# Antibody Fv variants against ribosomal protein bS16

The target was small ribosomal subunit protein bS16 from Bdellovibrionota.

Target sequence: MLTVRLSRGGRKNDPVYTIVVTDSRKSRDGGFLEKLGQYNPHDATSLKNVKVDRLKALVASGATLSDTVRTLLSNQKIAL

Starting Fv, with heavy (HC) and light (LC) chains each numbered sequentially: VH: QVQLVQSGAEVKKPGASVKVSCKASGYTLTKFPINWMRQAPGQGLEWMGWIIPLLGEAKYADKFQGRVTFTLDTSISTAYMELSRLRSDDTAVYYCARPMEGATPLLYWGQGTLVTVSS VL: DVVMTQSPLSLPVTLGQPASISCRSSQSLVDSKGNNLLHWYLQKPGQSPQLLIYKASDRASGVPDRFSGSGSGTDFTLKISRVEAEDVGVYYCMQSLGSTRTFGQGTKLEIK

All structures here, and all gains, losses and ties in binding, were computed rather than measured.

1. Swapped into the starting design, the HC T28P change boosted predicted binding to the target. This CDR-H1 position only grazed target N75, whether it held threonine or proline, and elsewhere HC L55 lost its packing against target Y39. The contacts therefore did not explain the gain, although proline restricts the backbone and may have steadied the loop. The variant became the template, the design on which further changes were made.

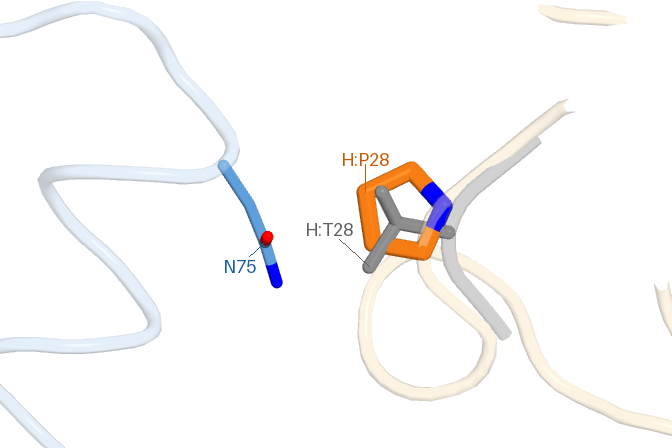
HC T28P beside target N75, with the old side chain in gray, the new one in orange and the target in blue. Throughout, dashed lines are the polar contacts of just the one model drawn; some don't hold up in repeat predictions, and the text doesn't count them.

2. HC I52V was likely a wash. Valine is a carbon shorter than isoleucine but similarly branched and nonpolar, and from this CDR-H2 position it still rested against target P41. HC L55 also recovered its contact with target Y39. Either side chain seemed sufficient to cover the proline ring, and the template kept I52.

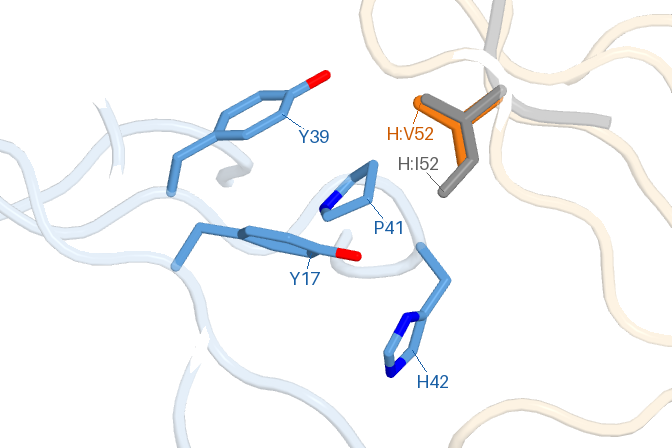
HC I52V with target Y17, Y39, P41 and H42.

3. The HC P28M variant, built from the template, was predicted to be the weaker binder. Methionine brushed target N75 just as proline had, and the return of packing between HC L55 and target Y39 did not make up the difference. Proline had now outperformed both a small polar residue and a long flexible one, which suggested an effect on loop shape. P28 stayed.

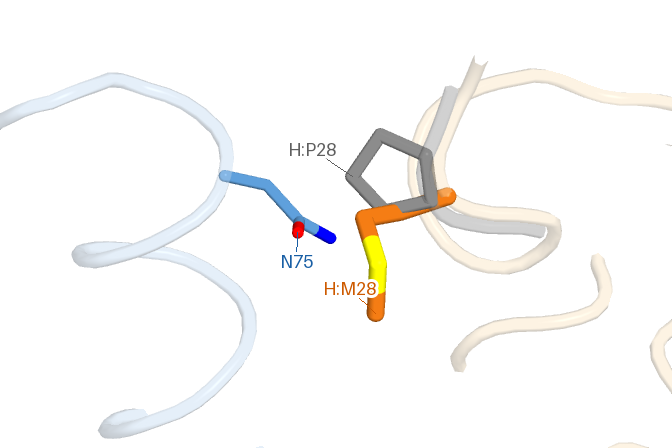
HC P28M next to target N75.

4. The modelled interaction of the HC L54Y variant lost a great deal of strength against the template. Leucine in this CDR-H2 position had nestled among target Y39 and the helical residues T68, T71 and L72. With tyrosine, no reliable binding geometry emerged, so there were no new contacts to interpret. A larger, rigid ring tipped with a hydroxyl plausibly fitted poorly into a site that suited leucine, and the change was dropped.

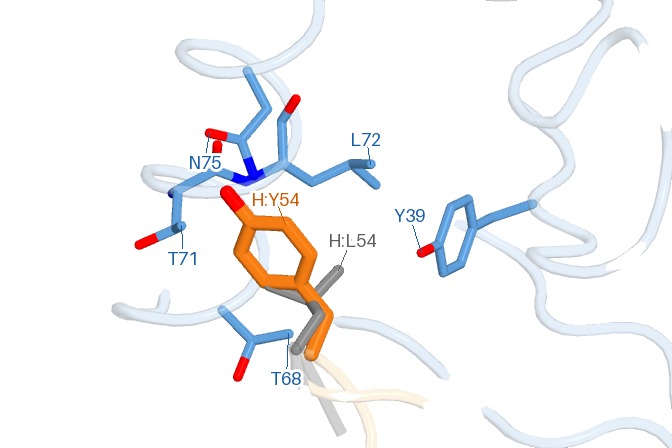
HC L54Y, laid onto the template's pose, with target Y39, T68, T71, L72 and N75.

5. LC A60F seemed to enhance predicted affinity. Neither alanine nor phenylalanine at this CDR-L2 position made a lasting contact with the target, and the only difference at the interface was that HC E57 stopped packing against target Y17. That left the improvement unexplained, though an indirect effect within the Fv was possible. F60 joined HC P28 in the template.

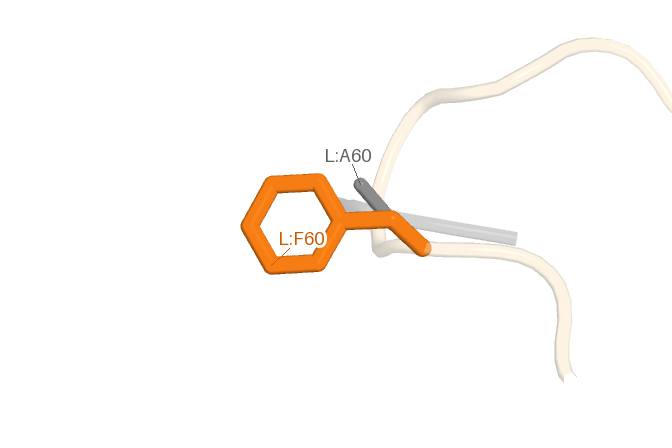
LC A60F, with no target residue near enough to be drawn.

6. The short version for HC E57L: likely much worse binding. The CDR-H2 glutamate had formed a salt bridge with target R8 and a hydrogen bond with target Y17, both on strands. Leucine can make neither interaction, and the variant could not be placed on the target with any certainty. Loss of the carboxylate was the probable cause, and the template kept E57.

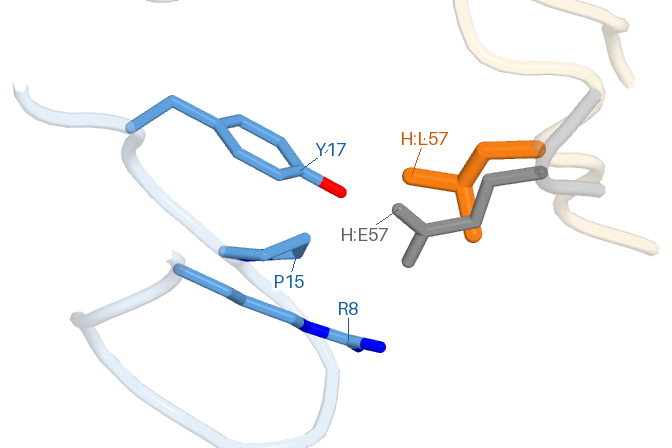
HC E57L with target R8, P15 and Y17.

7. Introduced into the template, the HC A103K change severely impaired computed binding. Lysine, like alanine before it, made only glancing contact with target A44 from CDR-H3. Elsewhere, HC P33 came away from target H42, while LC R101 gained a hydrogen bond to that histidine's backbone. These shifts did not clearly account for so large a loss; perhaps the loop could not accommodate a long, charged side chain here. Alanine was retained.

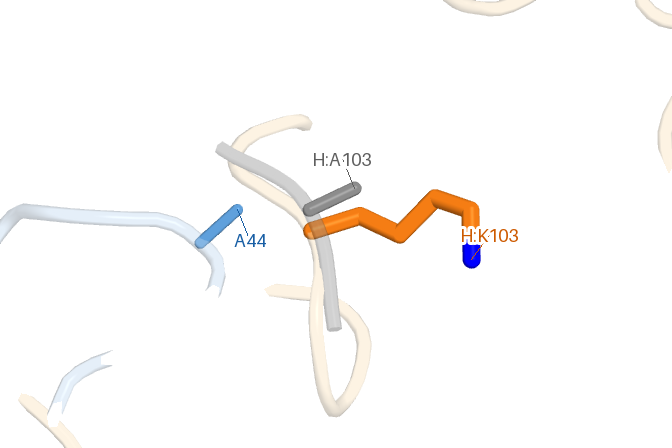
HC A103K beside target A44.

8. HC E57M was likely a major setback. Methionine lay against target P15 and Y17, but the salt bridge to R8 and the hydrogen bond to Y17 were gone. HC P33 also lost its packing on target P41 and H42, as did HC W50 on H42. A new hydrogen bond from HC K31 to the target N75 backbone and renewed contact between HC L55 and target Y39 did not compensate. Together with the leucine result, this suggested that nonpolar bulk could not replace the polar pairing of E57, which stayed.

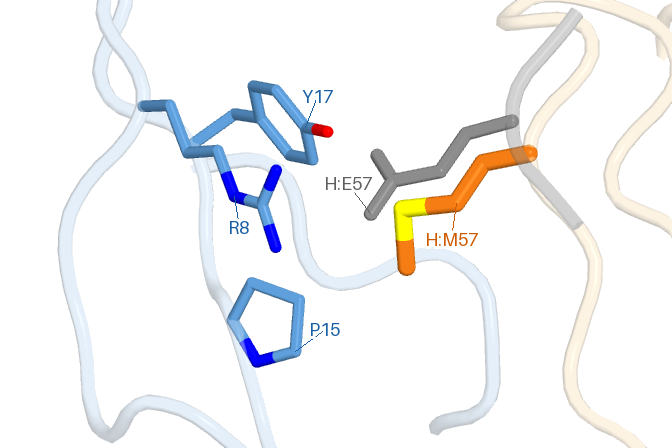
HC E57M with target R8, P15 and Y17.

9. The HC P99K variant was built from the template and was predicted to be by far the stronger binder. Proline at this CDR-H3 position had made no persistent contact, whereas lysine reached the backbone of target D43 and hydrogen-bonded to it. A backbone carbonyl in a loop is a natural partner for a lysine ammonium group, and this added anchor probably drove the gain. It came even though LC K33 now sat near the similarly charged target K48. HC K99 was carried forward in the template.

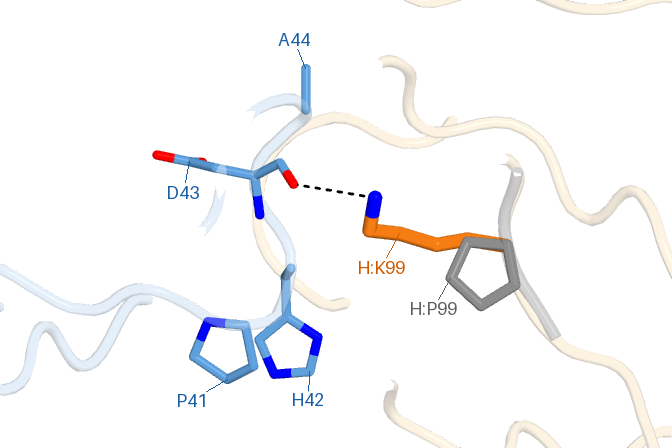
HC P99K with target P41, H42, D43 and A44.

10. The computed interaction of the HC T30Y variant lost strength against the template. In CDR-H1, threonine had hydrogen-bonded to target N75 through both its backbone and its side chain. Tyrosine instead leaned on T71 of the same target helix, while HC K59 picked up packing against target N13. The ring contact appeared to be a poor exchange for close polar bonding, so T30 remained.

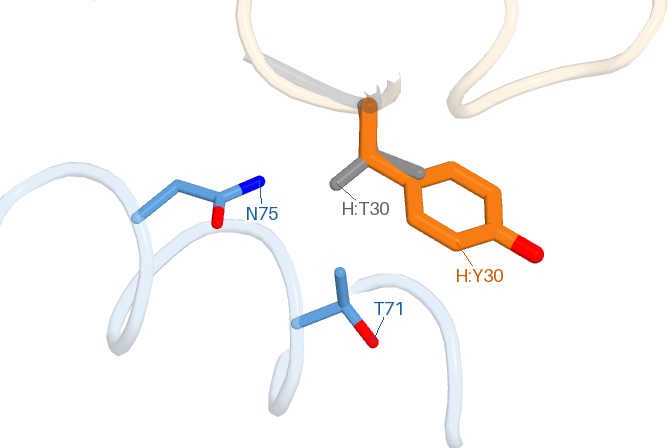
HC T30Y with target T71 and N75.

11. HC W50N seemed to leave predicted affinity intact. The CDR-H2 tryptophan had packed against target H42, which the much smaller asparagine scarcely reached. The close approach of LC K33 to target K48 also disappeared. Either the indole contributed little, or its loss was offset by reduced repulsion. With no clear gain, the template kept W50.

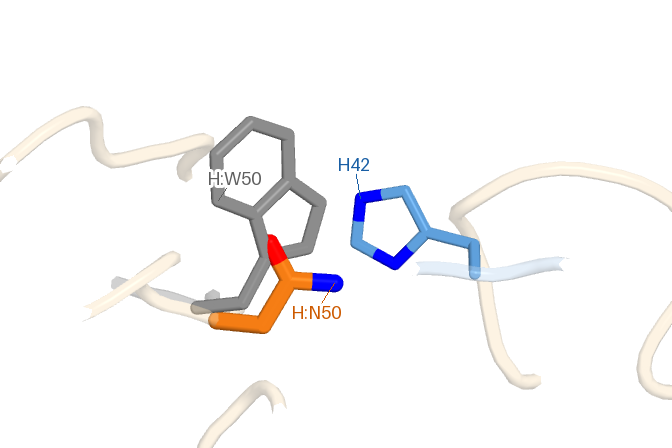
HC W50N beside target H42.

12. In short, HC K99Y likely meant far worse binding. Tyrosine packed against target H42 and hydrogen-bonded to it, but gave up lysine's bond to the target D43 backbone. Around it, HC I52 and LC S99 lost their packing on target H42, and HC T104 lost its packing on target A44. The ring seemed to win its own contacts at its neighbours' expense, and lysine stayed in the template.

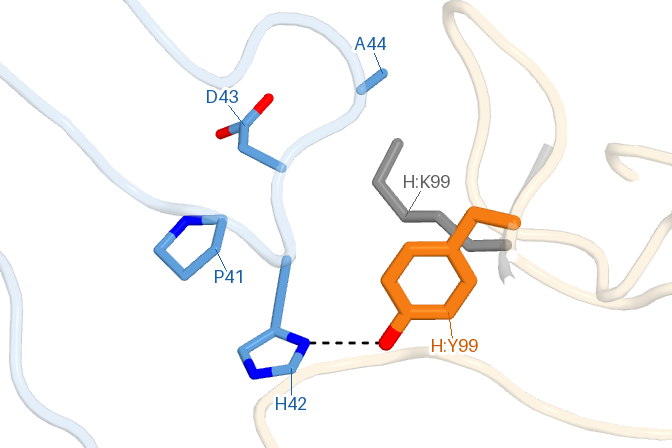
HC K99Y with target P41, H42, D43 and A44.

13. Placed in the template, the LC K33L change did not appreciably alter predicted binding. The CDR-L1 lysine had sat close to target K48, and leucine removed that pairing of positive charges without establishing a contact of its own. The repulsion was presumably mild, as it often is between flexible lysines that water can screen. The change was not kept.

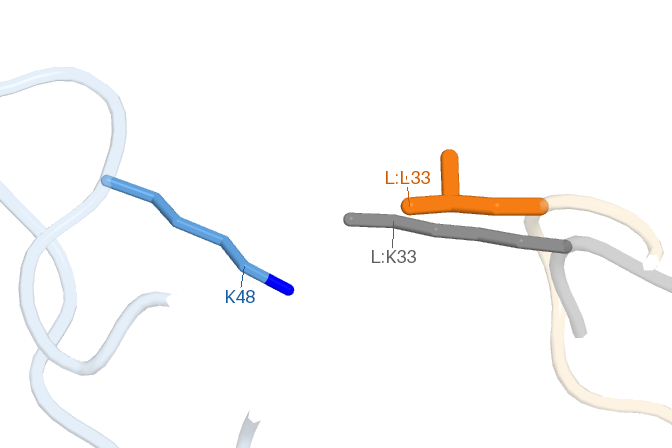
LC K33L with target K48.

14. HC K99R was likely an even trade. Arginine preserved the hydrogen bond to the backbone of target D43 and also bonded to the backbone of P41. Meanwhile, HC T104 stopped packing on target D43, and LC K33 was no longer close to target K48. Unlike proline and tyrosine, both basic residues engaged the D43 backbone, supporting the idea that this position called for a long, positively charged donor. The template retained lysine.

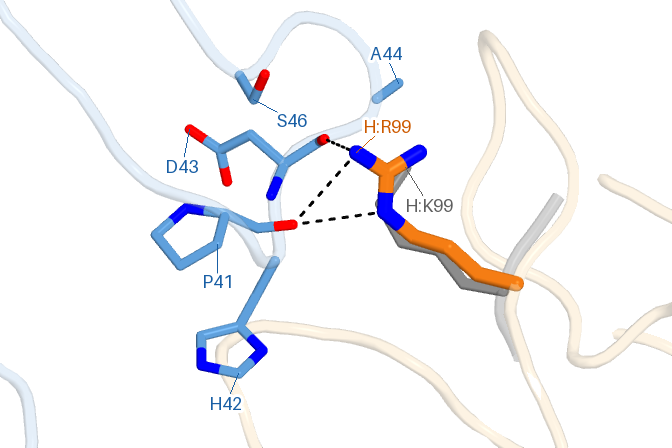
HC K99R with target P41, H42, D43, A44 and S46.

15. The LC K33N variant, made from the template, was predicted to bind neither more strongly nor more weakly. Asparagine took away the positive charge near target K48 and found no stable partner on the target. Basic, nonpolar and neutral polar residues had now performed alike here, so the position appeared to matter little. LC K33 was left in place.

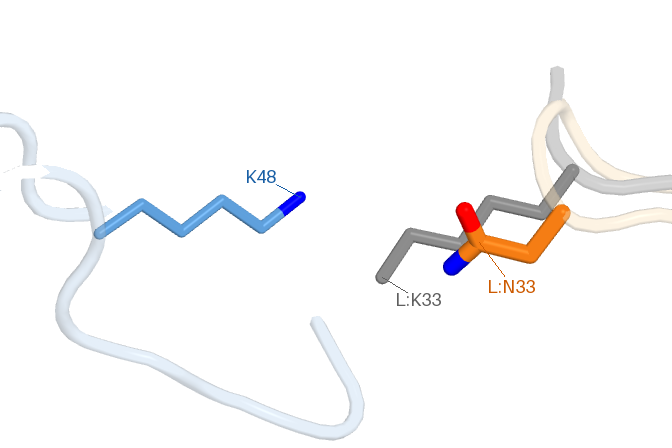
LC K33N with target K48.

16. The modelled interaction of the HC L54Q variant fell far below the template's in strength. Glutamine still packed against target T68, T71 and L72, and it hydrogen-bonded to N75 and the T68 backbone, but it lacked leucine's contact with target Y39. HC L55 took up packing on that tyrosine, and HC K59 and K99 gained bonds to the backbones of target N13 and A44, respectively, while HC T30 lost its backbone bond to target N75. The added bonds probably could not repay the cost of burying an amide in a largely nonpolar site. Given the tyrosine result, both shape and hydrophobicity seemed to count, and L54 stayed.

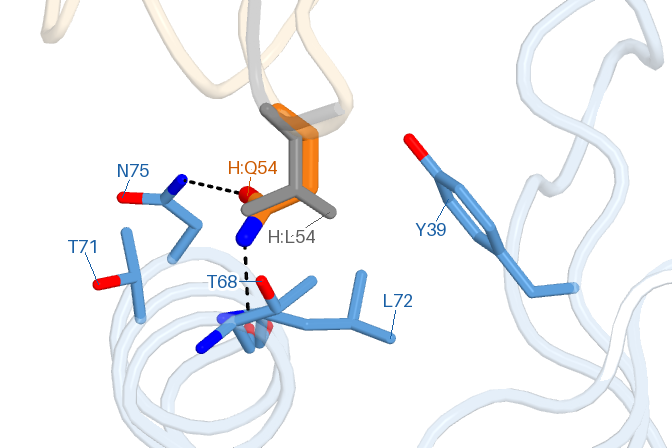
HC L54Q with target Y39, T68, T71, L72 and N75.

17. HC P33V seemed to leave computed affinity where it was. Valine in CDR-H1 covered target P41 and H42 as proline had, and HC K99 gained a hydrogen bond to the target A44 backbone without evident benefit. A compact nonpolar side chain appeared to be enough here, with or without proline's ring. The template was unchanged.

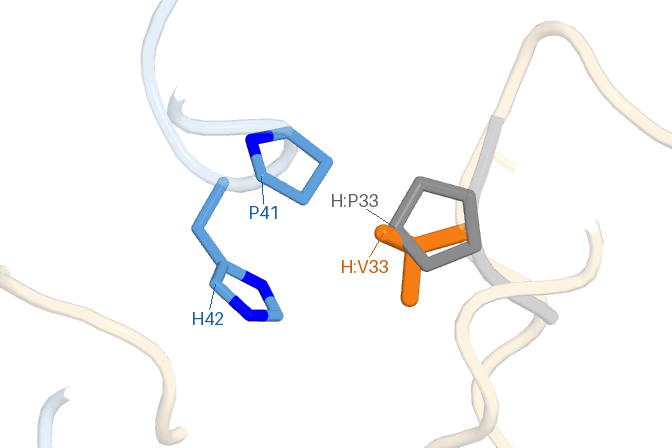
HC P33V with target P41 and H42.

The best design overall was HC T28P + HC P99K + LC A60F. It had a confidently modelled interface and was predicted to bind far better than the starting Fv.

Final sequence: VH: QVQLVQSGAEVKKPGASVKVSCKASGYPLTKFPINWMRQAPGQGLEWMGWIIPLLGEAKYADKFQGRVTFTLDTSISTAYMELSRLRSDDTAVYYCARKMEGATPLLYWGQGTLVTVSS VL: DVVMTQSPLSLPVTLGQPASISCRSSQSLVDSKGNNLLHWYLQKPGQSPQLLIYKASDRFSGVPDRFSGSGSGTDFTLKISRVEAEDVGVYYCMQSLGSTRTFGQGTKLEIK

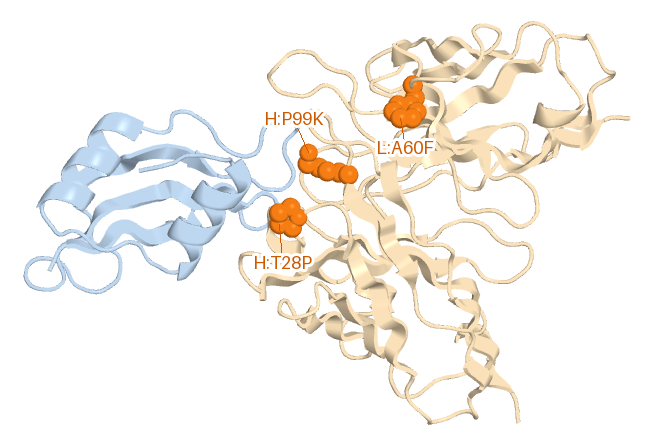
The whole final complex, with the target in pale blue, the Fv in pale orange and the side chains of HC P28, HC K99 and LC F60 as orange spheres.

For this target, the predictions favored an interface carried mainly by the heavy chain. At HC 54 they preferred an aliphatic side chain, leucine, seated between target Y39 and the helix bearing T68, T71 and L72. At HC 57 they preferred an acidic glutamate, paired with target R8 and Y17. At HC 99 they favored lysine or arginine reaching the target D43 backbone, and at HC 30 a small polar threonine bonded to target N75. Proline at HC 28 and phenylalanine at LC 60 also helped, for reasons that direct contacts did not reveal.

There was more latitude in the packing around target P41 and H42, where valine at HC 33 or HC 52 and asparagine at HC 50 were each tolerated singly. LC 33 likewise accepted leucine or asparagine. The changes to avoid, by these predictions, were tyrosine at HC 30, 54 or 99, a polar amide at HC 54, nonpolar replacements for HC E57, methionine at HC 28 and lysine in place of the small HC A103. New contacts did not improve predicted binding when they came at the expense of the leucine packing, the salt bridge, or the hydrogen bonds to target D43 and N75.